Minibinder design against a HicB-like antitoxin domain protein from Desulfovibrionaceae

Target sequence: MKRPYPAILHTDDGTSYGVTIPDLPGCFTSGDTLDQALAAVQEAVEACLFDAGEAPQASPATDVLGMAEAEGGLLAFVEVDLSFLDQNLG

Starting minibinder, 92 residues: SPLLSLFFFPFPPGEGVPYIKAFVRLYREARKREFESLEERFRYFLEGMREPVPEGFERPSEEDLEEAAEIMRELGLDEEFIRREVREARRR

This is the structural model for those sequences.
């Protein structure tokens, strides 16, 4: 099962990039390029939800844009594969 | 890449209502261009969306919302998701 989440993308003056998914507390990545930061998202989600029975619902993008952590960043939608939760439910 | 779409609403919602007009214009202009990298595309939108909010707050018109929905559809977002986003944007 795949689910889109609103994410906030940031840059540190073009020298590094970060991705934050506000609906998944503690879920953030970084990289020297935006592609690298995005490529790390799935692993970060799996780590963030390691002991979870389910994933949170995605918030509307307009709610995310109103959050303090959205300042100075840009909104994107990132696809998250949640199939690992089906396999880890015990 | 897990990125479905890269599009931008200005912050915060109430003060960013005119942002839909800017978003639509920036996105349609971006379609006419070839970006050399994802980072170049990111900077284009980041700089475009940082422009000052015009004097006089205006809510997005129904035409603005329809254009935003069309852009979201072109980016591959499904209709149920788009309807939810438009409904929330209209409310704000």
């Amino acid at each position: 099962m795949k689910r889109p989440y609103p994410a906030i993308l940031h840059t540190d003056d073009g020298t590094s990039y970060g991705v934050t998914i506000p609906d998944l507390p503690g879920c953030f990545t970084s990289g020297d390029t935006l592609d690298q930061a995005l490529a790390a998202v799935q692993e970060a989600v799996e780590a963030c939800l390691f002991d979870a029975g389910e994933a949170p619902q995605a918030s509307p993008a307009t709610d995310v844009l109103g959050m303090a952590e959205a300042e100075g960043g840009l909104l994107a939608f990132v696809e998250v594969d949640l199939s690992f939760l089906d396999q880890n439910l015990g | 890449s897990p990125l479905l779409s890269l599009f931008f609403f200005p912050f915060p919602p109430g003060e960013g209502v005119p942002y839909i007009k800017a978003f639509v214009r920036l996105y349609r202009e971006a379609r006419k261009r070839e970006f050399e990298s994802l980072e170049e595309r990111f900077r284009y939108f980041l700089e475009g969306m940082r422009e000052p909010v015009p004097e006089g707050f205006e809510r997005p018109s129904e035409e603005d919302l329809e254009e935003a929905a069309e852009i979201m559809r072109e980016l591959g977002l499904d209709e149920e998701f788009i309807r939810r986003e438009v409904r929330e944007a209209r409310r704000r």

The site on the target combined a set of strands with neighboring helices. In the starting design, the binder's N-terminal stretch ran along the target strand carrying Leu74 to Glu79, with backbone hydrogen bonds to Phe77 and Glu79. The binder's first strand laid Phe9 and Phe11 against target Leu65. Its second helix placed Glu39 beside target Tyr17 and Leu34, and Phe42 against target Leu9, His10, Thr11, Tyr17, Leu34 and Leu74.

All structures and outcomes here were computational predictions, and none was tested experimentally. Each design added mutations to the working design, the best one up to that point, and was compared with it.

Design 1 changed binder leucine 4 to arginine and glutamate 88 to methionine, and it performed about as well as the starting design in silico. Leu4 had rested against target Pro4, Phe77 and Glu79 and made a backbone hydrogen bond with Phe77, whereas the charged arginine only grazed Phe77. Met88 brushed target Pro60 and Thr62, and binder Phe11 came away from target Leu65 and Ala70. These losses had little net effect, and the starting design remained the working design.

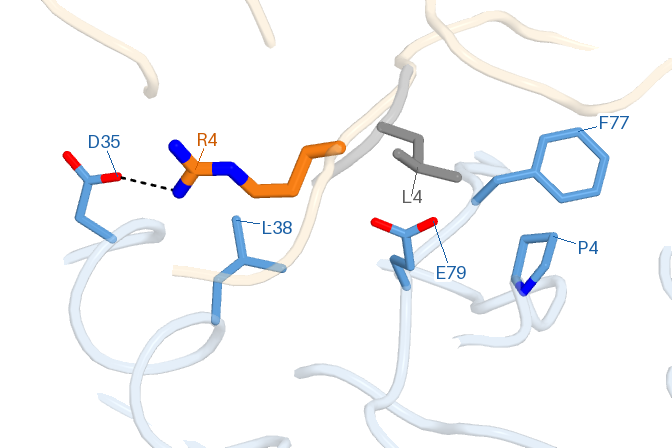
Binder leucine 4 to arginine near target Pro4, Phe77 and Glu79, with the old side chain in gray, the new one in orange and target residues in blue. Dashes in these pictures mark polar contacts in a single prediction; the text goes by what most predictions agree on, which may be fewer bonds.

Design 2 combined leucine 4 to tryptophan with glutamate 39 to leucine. It underperformed by a wide margin in silico and was dropped. The complex could no longer be modelled with confidence, so there were no new contacts to read. Glu39 had hydrogen-bonded to the backbone of target Leu34, which a leucine side chain cannot do, and tryptophan may have been too bulky at position 4. Either could have been responsible.

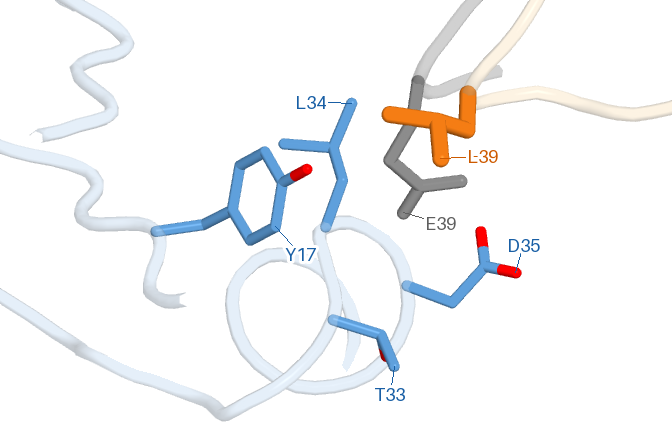
Binder glutamate 39 to leucine, with target Tyr17, Thr33, Leu34 and Asp35.

In design 3, glutamate 39 to glutamine and glutamate 85 to glutamine left performance in silico essentially unchanged. Gln39 kept the hydrogen bond to the target Leu34 backbone and added one to Tyr17, suggesting that this position could do its job without a negative charge. Position 85 made no lasting contact in either form. Binder Phe7 gained a backbone hydrogen bond with target Leu75, while Phe11 again lost its contacts. The pair was not kept.

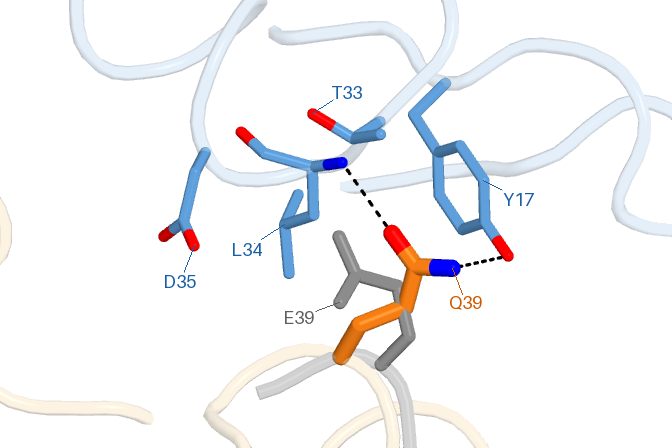
Binder glutamate 39 to glutamine, beside target Tyr17, Thr33 and Leu34.

Design 4 carried phenylalanine 11 to valine and leucine 46 to tryptophan, and it outperformed the working design in silico. Leu46 had reached only target Leu74, but the broad tryptophan ring also covered His10, Thr11, Gly72 and Gly73. Glycines leave the backbone exposed, offering a surface that suits a flat ring. Val11 gave up the phenylalanine's contacts with target Leu65 and Ala70. Elsewhere, binder Glu39 bonded to target Tyr17, Phe81 met target Ala61, and Arg84 met target Thr62. The wider coverage was a plausible source of the gain, though neither mutation was tested alone. Both were carried forward.

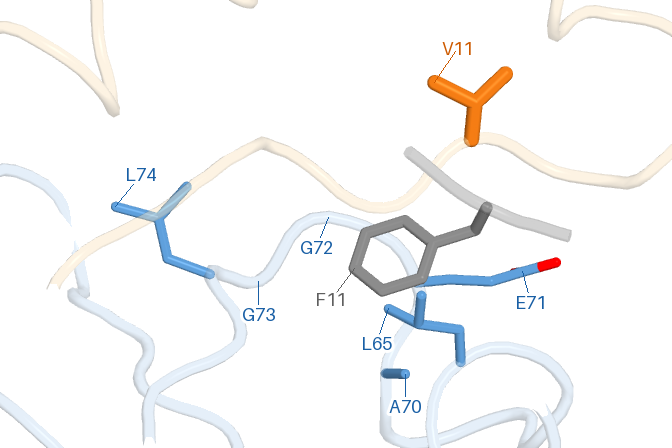
Binder phenylalanine 11 to valine, near target Leu65, Ala70 and the stretch from Glu71 to Leu74.

Design 5, glutamate 34 to arginine, came out level with the working design in silico. This binder loop position had no stable contact with the target before or after, which probably explained why reversing its charge mattered so little. Other contacts shifted, including a new hydrogen bond from binder Arg43 to target Tyr17, without net benefit. The mutation was set aside.

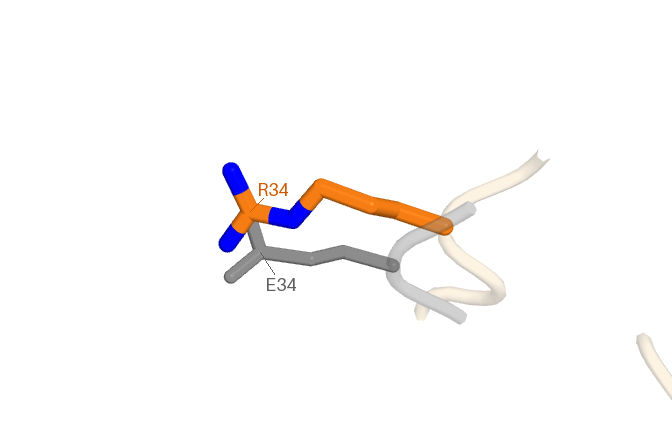
Binder glutamate 34 to arginine, with no target residue close enough to be drawn.

Design 6 changed leucine 4 to asparagine and neither outperformed nor underperformed in silico. The small polar side chain left target Pro4, Phe77 and Glu79, and the backbone hydrogen bonds at binder positions 2 and 4 disappeared. Binder Phe45 gained contact with target Leu74. Together with design 1, this suggested that the packing of Leu4 was dispensable. The working design stayed as it was.

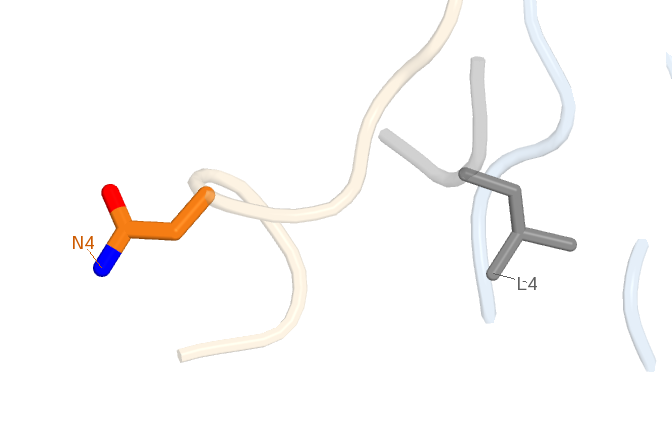
Binder leucine 4 to asparagine, with the old binder laid onto the new pose and no target residue within drawing range.

Design 7 paired glutamate 39 to tyrosine with phenylalanine 42 to leucine. In silico it underperformed severely, and it was discarded. No reliable binding arrangement was predicted. Phe42 had bridged the target's strands and helical Leu34, a span that leucine might not fill. Tyrosine was probably also a poor fit for the hydrogen bonds Glu39 had made with target Tyr17 and the Leu34 backbone. The two effects could not be separated, although both designs that put a largely nonpolar residue at position 39 had fared very badly.

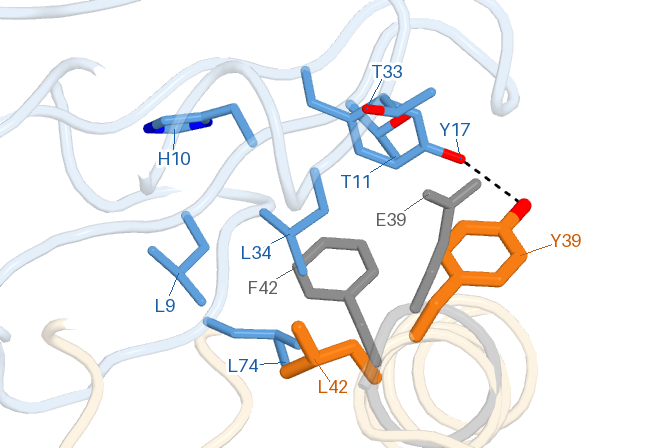
Binder phenylalanine 42 to leucine and glutamate 39 to tyrosine, among target Leu9, His10, Thr11, Tyr17, Leu34 and Leu74.

With proline 10 to asparagine and phenylalanine 81 to arginine, design 8 roughly matched the working design in silico. Position 10, in the binder's first strand, stayed in only light contact around target Gly73. Phe81, in the fourth helix, had lain against target Ala61, Thr62 and Leu65. The arginine instead reached target Pro4 and Phe77 and hydrogen-bonded to the Pro4 backbone. One set of contacts appeared to substitute for another, and neither mutation was retained.

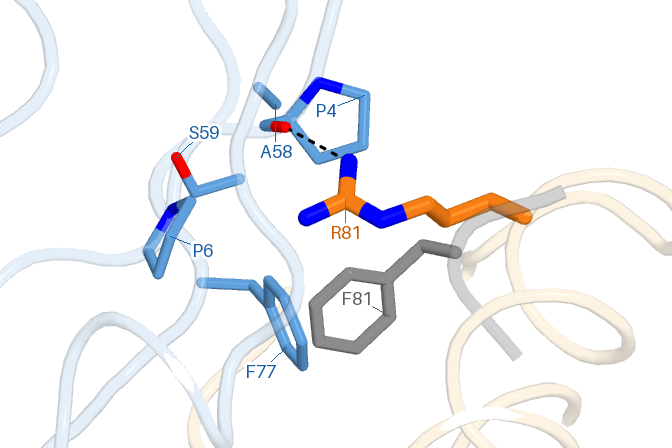
Binder phenylalanine 81 to arginine near target Pro4, Pro6 and Phe77, with the old binder laid onto the new pose.

Design 9 changed phenylalanine 8 to methionine and proline 10 to glutamate, and it underperformed in silico. Met8 sat against target Leu75, which Phe8 had only skimmed, while Glu10 lightly touched Gly72 and Gly73. Binder Phe81 moved from the target helix at Ala61, Thr62 and Leu65 over to Phe77. The contacts offered no clear cause. Because design 8 had tolerated losing the proline, the new charge or the missing aromatic ring seemed the likelier problem. The pair was dropped.

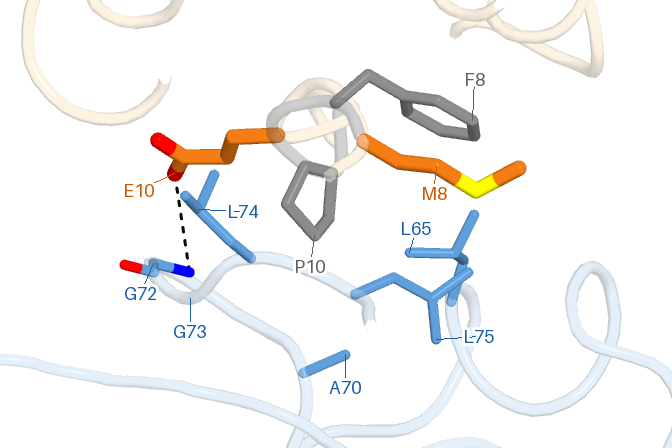
Binder phenylalanine 8 to methionine and proline 10 to glutamate, along target Gly72, Gly73, Leu74 and Leu75.

Phenylalanine 7 to leucine, in design 10, made no appreciable difference in silico. The smaller side chain in this binder loop had only slight contact with target Leu75, where the ring had packed. A ring therefore seemed unnecessary here, but the working design kept Phe7.

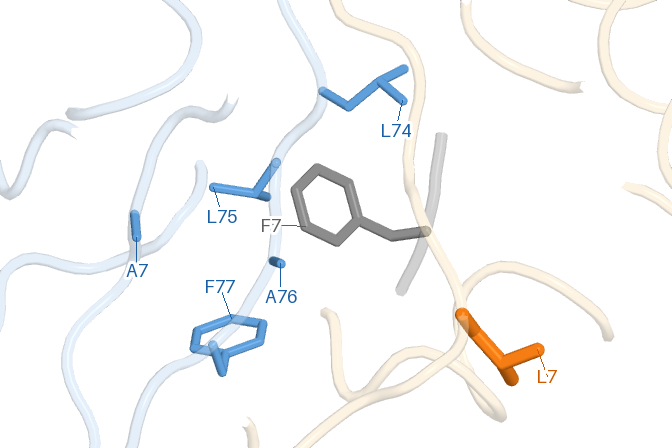
Binder phenylalanine 7 to leucine, beside target Leu75, Ala76 and Phe77.

Design 11 introduced glycine 14 to lysine and phenylalanine 23 to valine. It outperformed in silico and became the working design. Gly14 had made no lasting contact, whereas Lys14 hydrogen-bonded to target Glu71 through its own backbone. Replacing glycine may have steadied the loop, and a positive charge could suit the nearby glutamate. Position 23, in the binder's first helix, stayed off the interface. Binder Ser5 gained contacts with target Ala76 and Phe77, and Phe45 with target Leu74. Neither mutation could be credited individually.

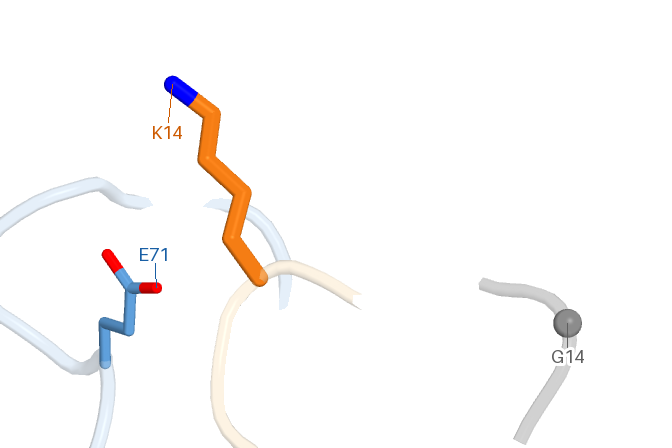
Binder glycine 14 to lysine beside target Glu71, with the old binder laid onto the new pose.

Design 12, with phenylalanine 9 to valine and tryptophan 46 to methionine, underperformed the working design in silico. Val9 preserved the contact with target Leu65 and the backbone hydrogen bond with Leu75. Met46 covered target Gly72 to Leu74 but did not reach His10 and Thr11, and binder Ser5 lost its new contacts. As in design 4, the better design was the one with a large ring at position 46, although the second mutation again prevented a firm conclusion. Phe9 and Trp46 were kept.

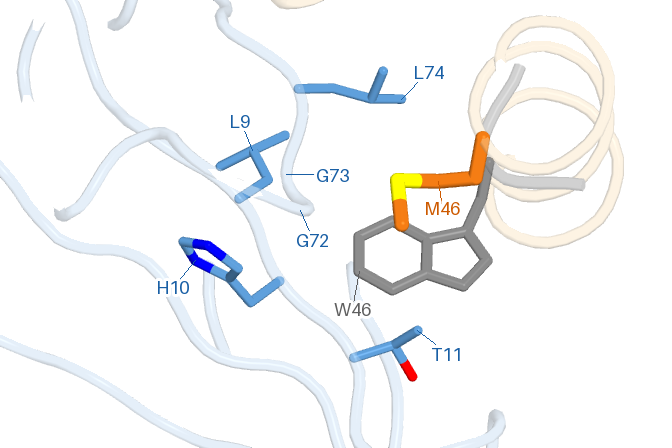
Binder tryptophan 46 to methionine, facing target His10, Thr11, Gly72, Gly73 and Leu74.

Design 13 changed only proline 2 to tryptophan and underperformed heavily in silico. The tryptophan lay against target Leu38 and Glu79, but the backbone hydrogen bond with Glu79 was gone, and binder Leu4 detached from target Pro4 and Phe77. A bulky ring may have displaced a terminus that the compact, rigid proline had held in place. Design 6 had lost similar contacts harmlessly, however, so those losses did not fully explain the drop. Pro2 stayed.

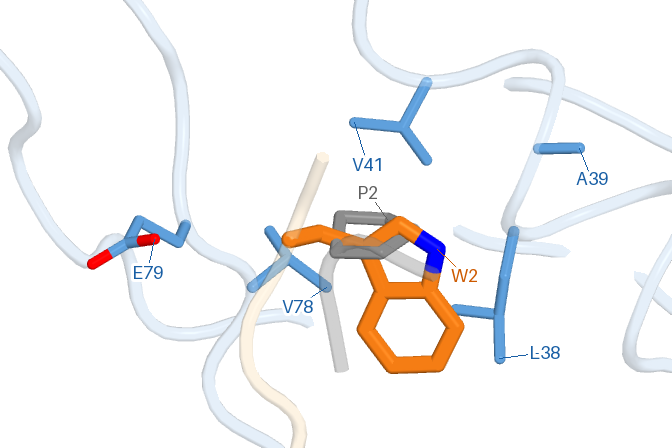
Binder proline 2 to tryptophan, near target Leu38, Val78 and Glu79.

Lysine 14 to arginine and proline 60 to alanine made up design 14, which strongly underperformed in silico and was not kept. Arg14 retained the positive charge but only grazed target Glu71, without the backbone hydrogen bond. Binder Val11 lost its backbone hydrogen bond with target Gly72, and Ser5 lost its contacts. Position 60 lay in a binder loop away from the target, where removing a proline could have loosened the fold. The cause remained unresolved.

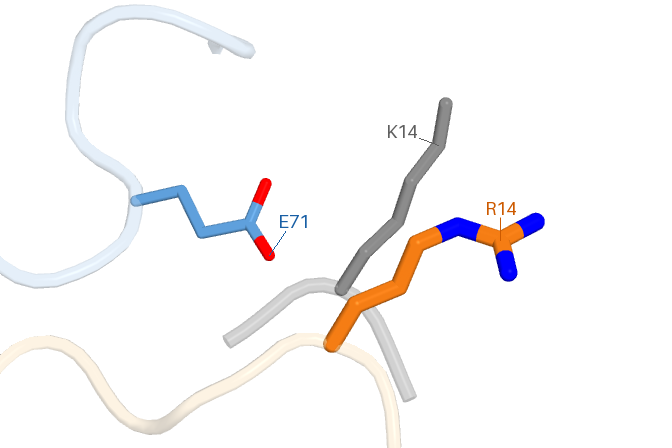
Binder lysine 14 to arginine, beside target Glu71.

Design 15 changed glutamate 85 to glutamine alone. It outperformed the working design in silico and replaced it. Neither residue at this position in the fourth helix made stable contact with the target, and binder Leu4 and Ser5 actually lost some, so the contacts did not account for the gain. Removing a negative charge might have helped against an acidic target. The same mutation had brought no gain in design 3, where it accompanied Gln39 on the starting sequence.

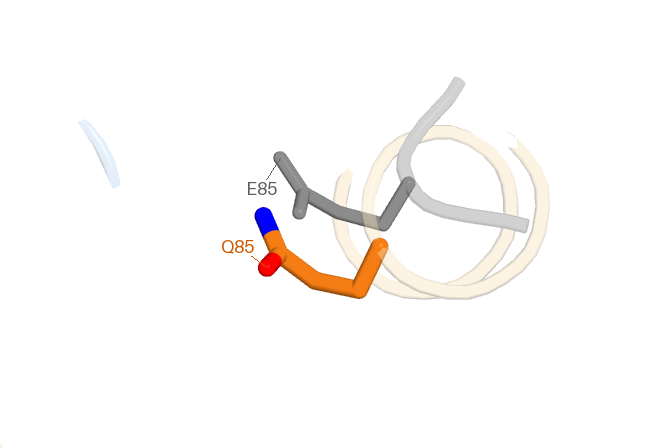
Binder glutamate 85 to glutamine, with the old binder laid onto the new pose and no target residue near enough to show.

In design 16, proline 18 to phenylalanine and tyrosine 44 to phenylalanine gave a binder that underperformed in silico. Neither position, one in a loop and one in the second helix, held a contact with the target before or after. Despite some new packing elsewhere, binder Val11 lost its backbone hydrogen bond with target Gly72, as in design 14, and Met49 also left Gly72. An indirect effect on the binder's shape was plausible, and both mutations were dropped.

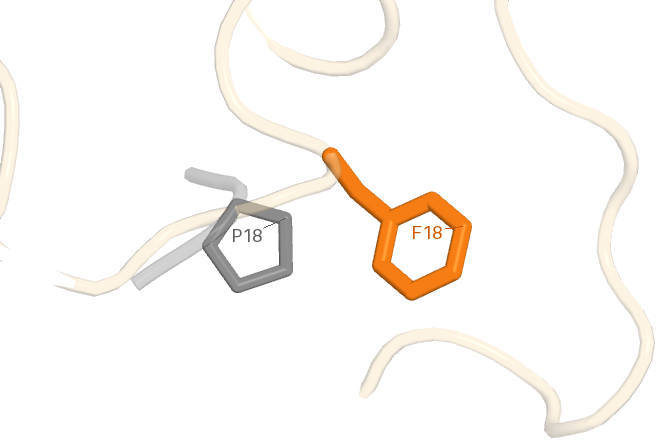
Binder proline 18 to phenylalanine, with the old binder laid onto the new pose and no target residue close enough to appear.

Design 15 was the best overall. It far outperformed the starting design in silico, and its interface was predicted with confidence. It carried phenylalanine 11 to valine, glycine 14 to lysine, phenylalanine 23 to valine, leucine 46 to tryptophan and glutamate 85 to glutamine.

Final sequence: SPLLSLFFFPVPPKEGVPYIKAVVRLYREARKREFESLEERFRYFWEGMREPVPEGFERPSEEDLEEAAEIMRELGLDEEFIRRQVREARRR

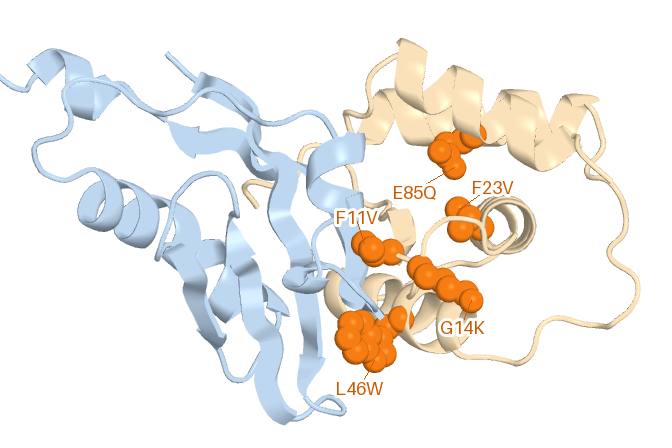
The final complex, with the target in pale blue, the binder in pale orange and the side chains that differ from the start as orange spheres.

Overall, the predictions favored a binder that paired its backbone with the target and covered the surface around target Leu74. In the final model, binder Phe9 and Val11 made backbone hydrogen bonds with target Leu75, Gly73 and Gly72 while their nonpolar side chains met Leu65, and Pro2 and Leu4 paired with target Glu79 and Phe77. On the second helix, the favored residues were large aromatics, Phe42 and Trp46, spanning target His10, Thr11 and Leu74, with glutamate or glutamine at position 39 to bond with target Tyr17 and the Leu34 backbone. Lys14, Val23 and Gln85 belonged to the favored sequence without steady contacts in the final model, and positions 4, 7 and 34 tolerated some substitution.

The clearest thing to avoid, by these predictions, was tryptophan in place of Pro2. The evidence from paired mutations was less direct, but it also weighed against leucine or tyrosine at position 39, smaller side chains at 42 and 46, and changes that broke the backbone pairing between binder Val11 and target Gly72.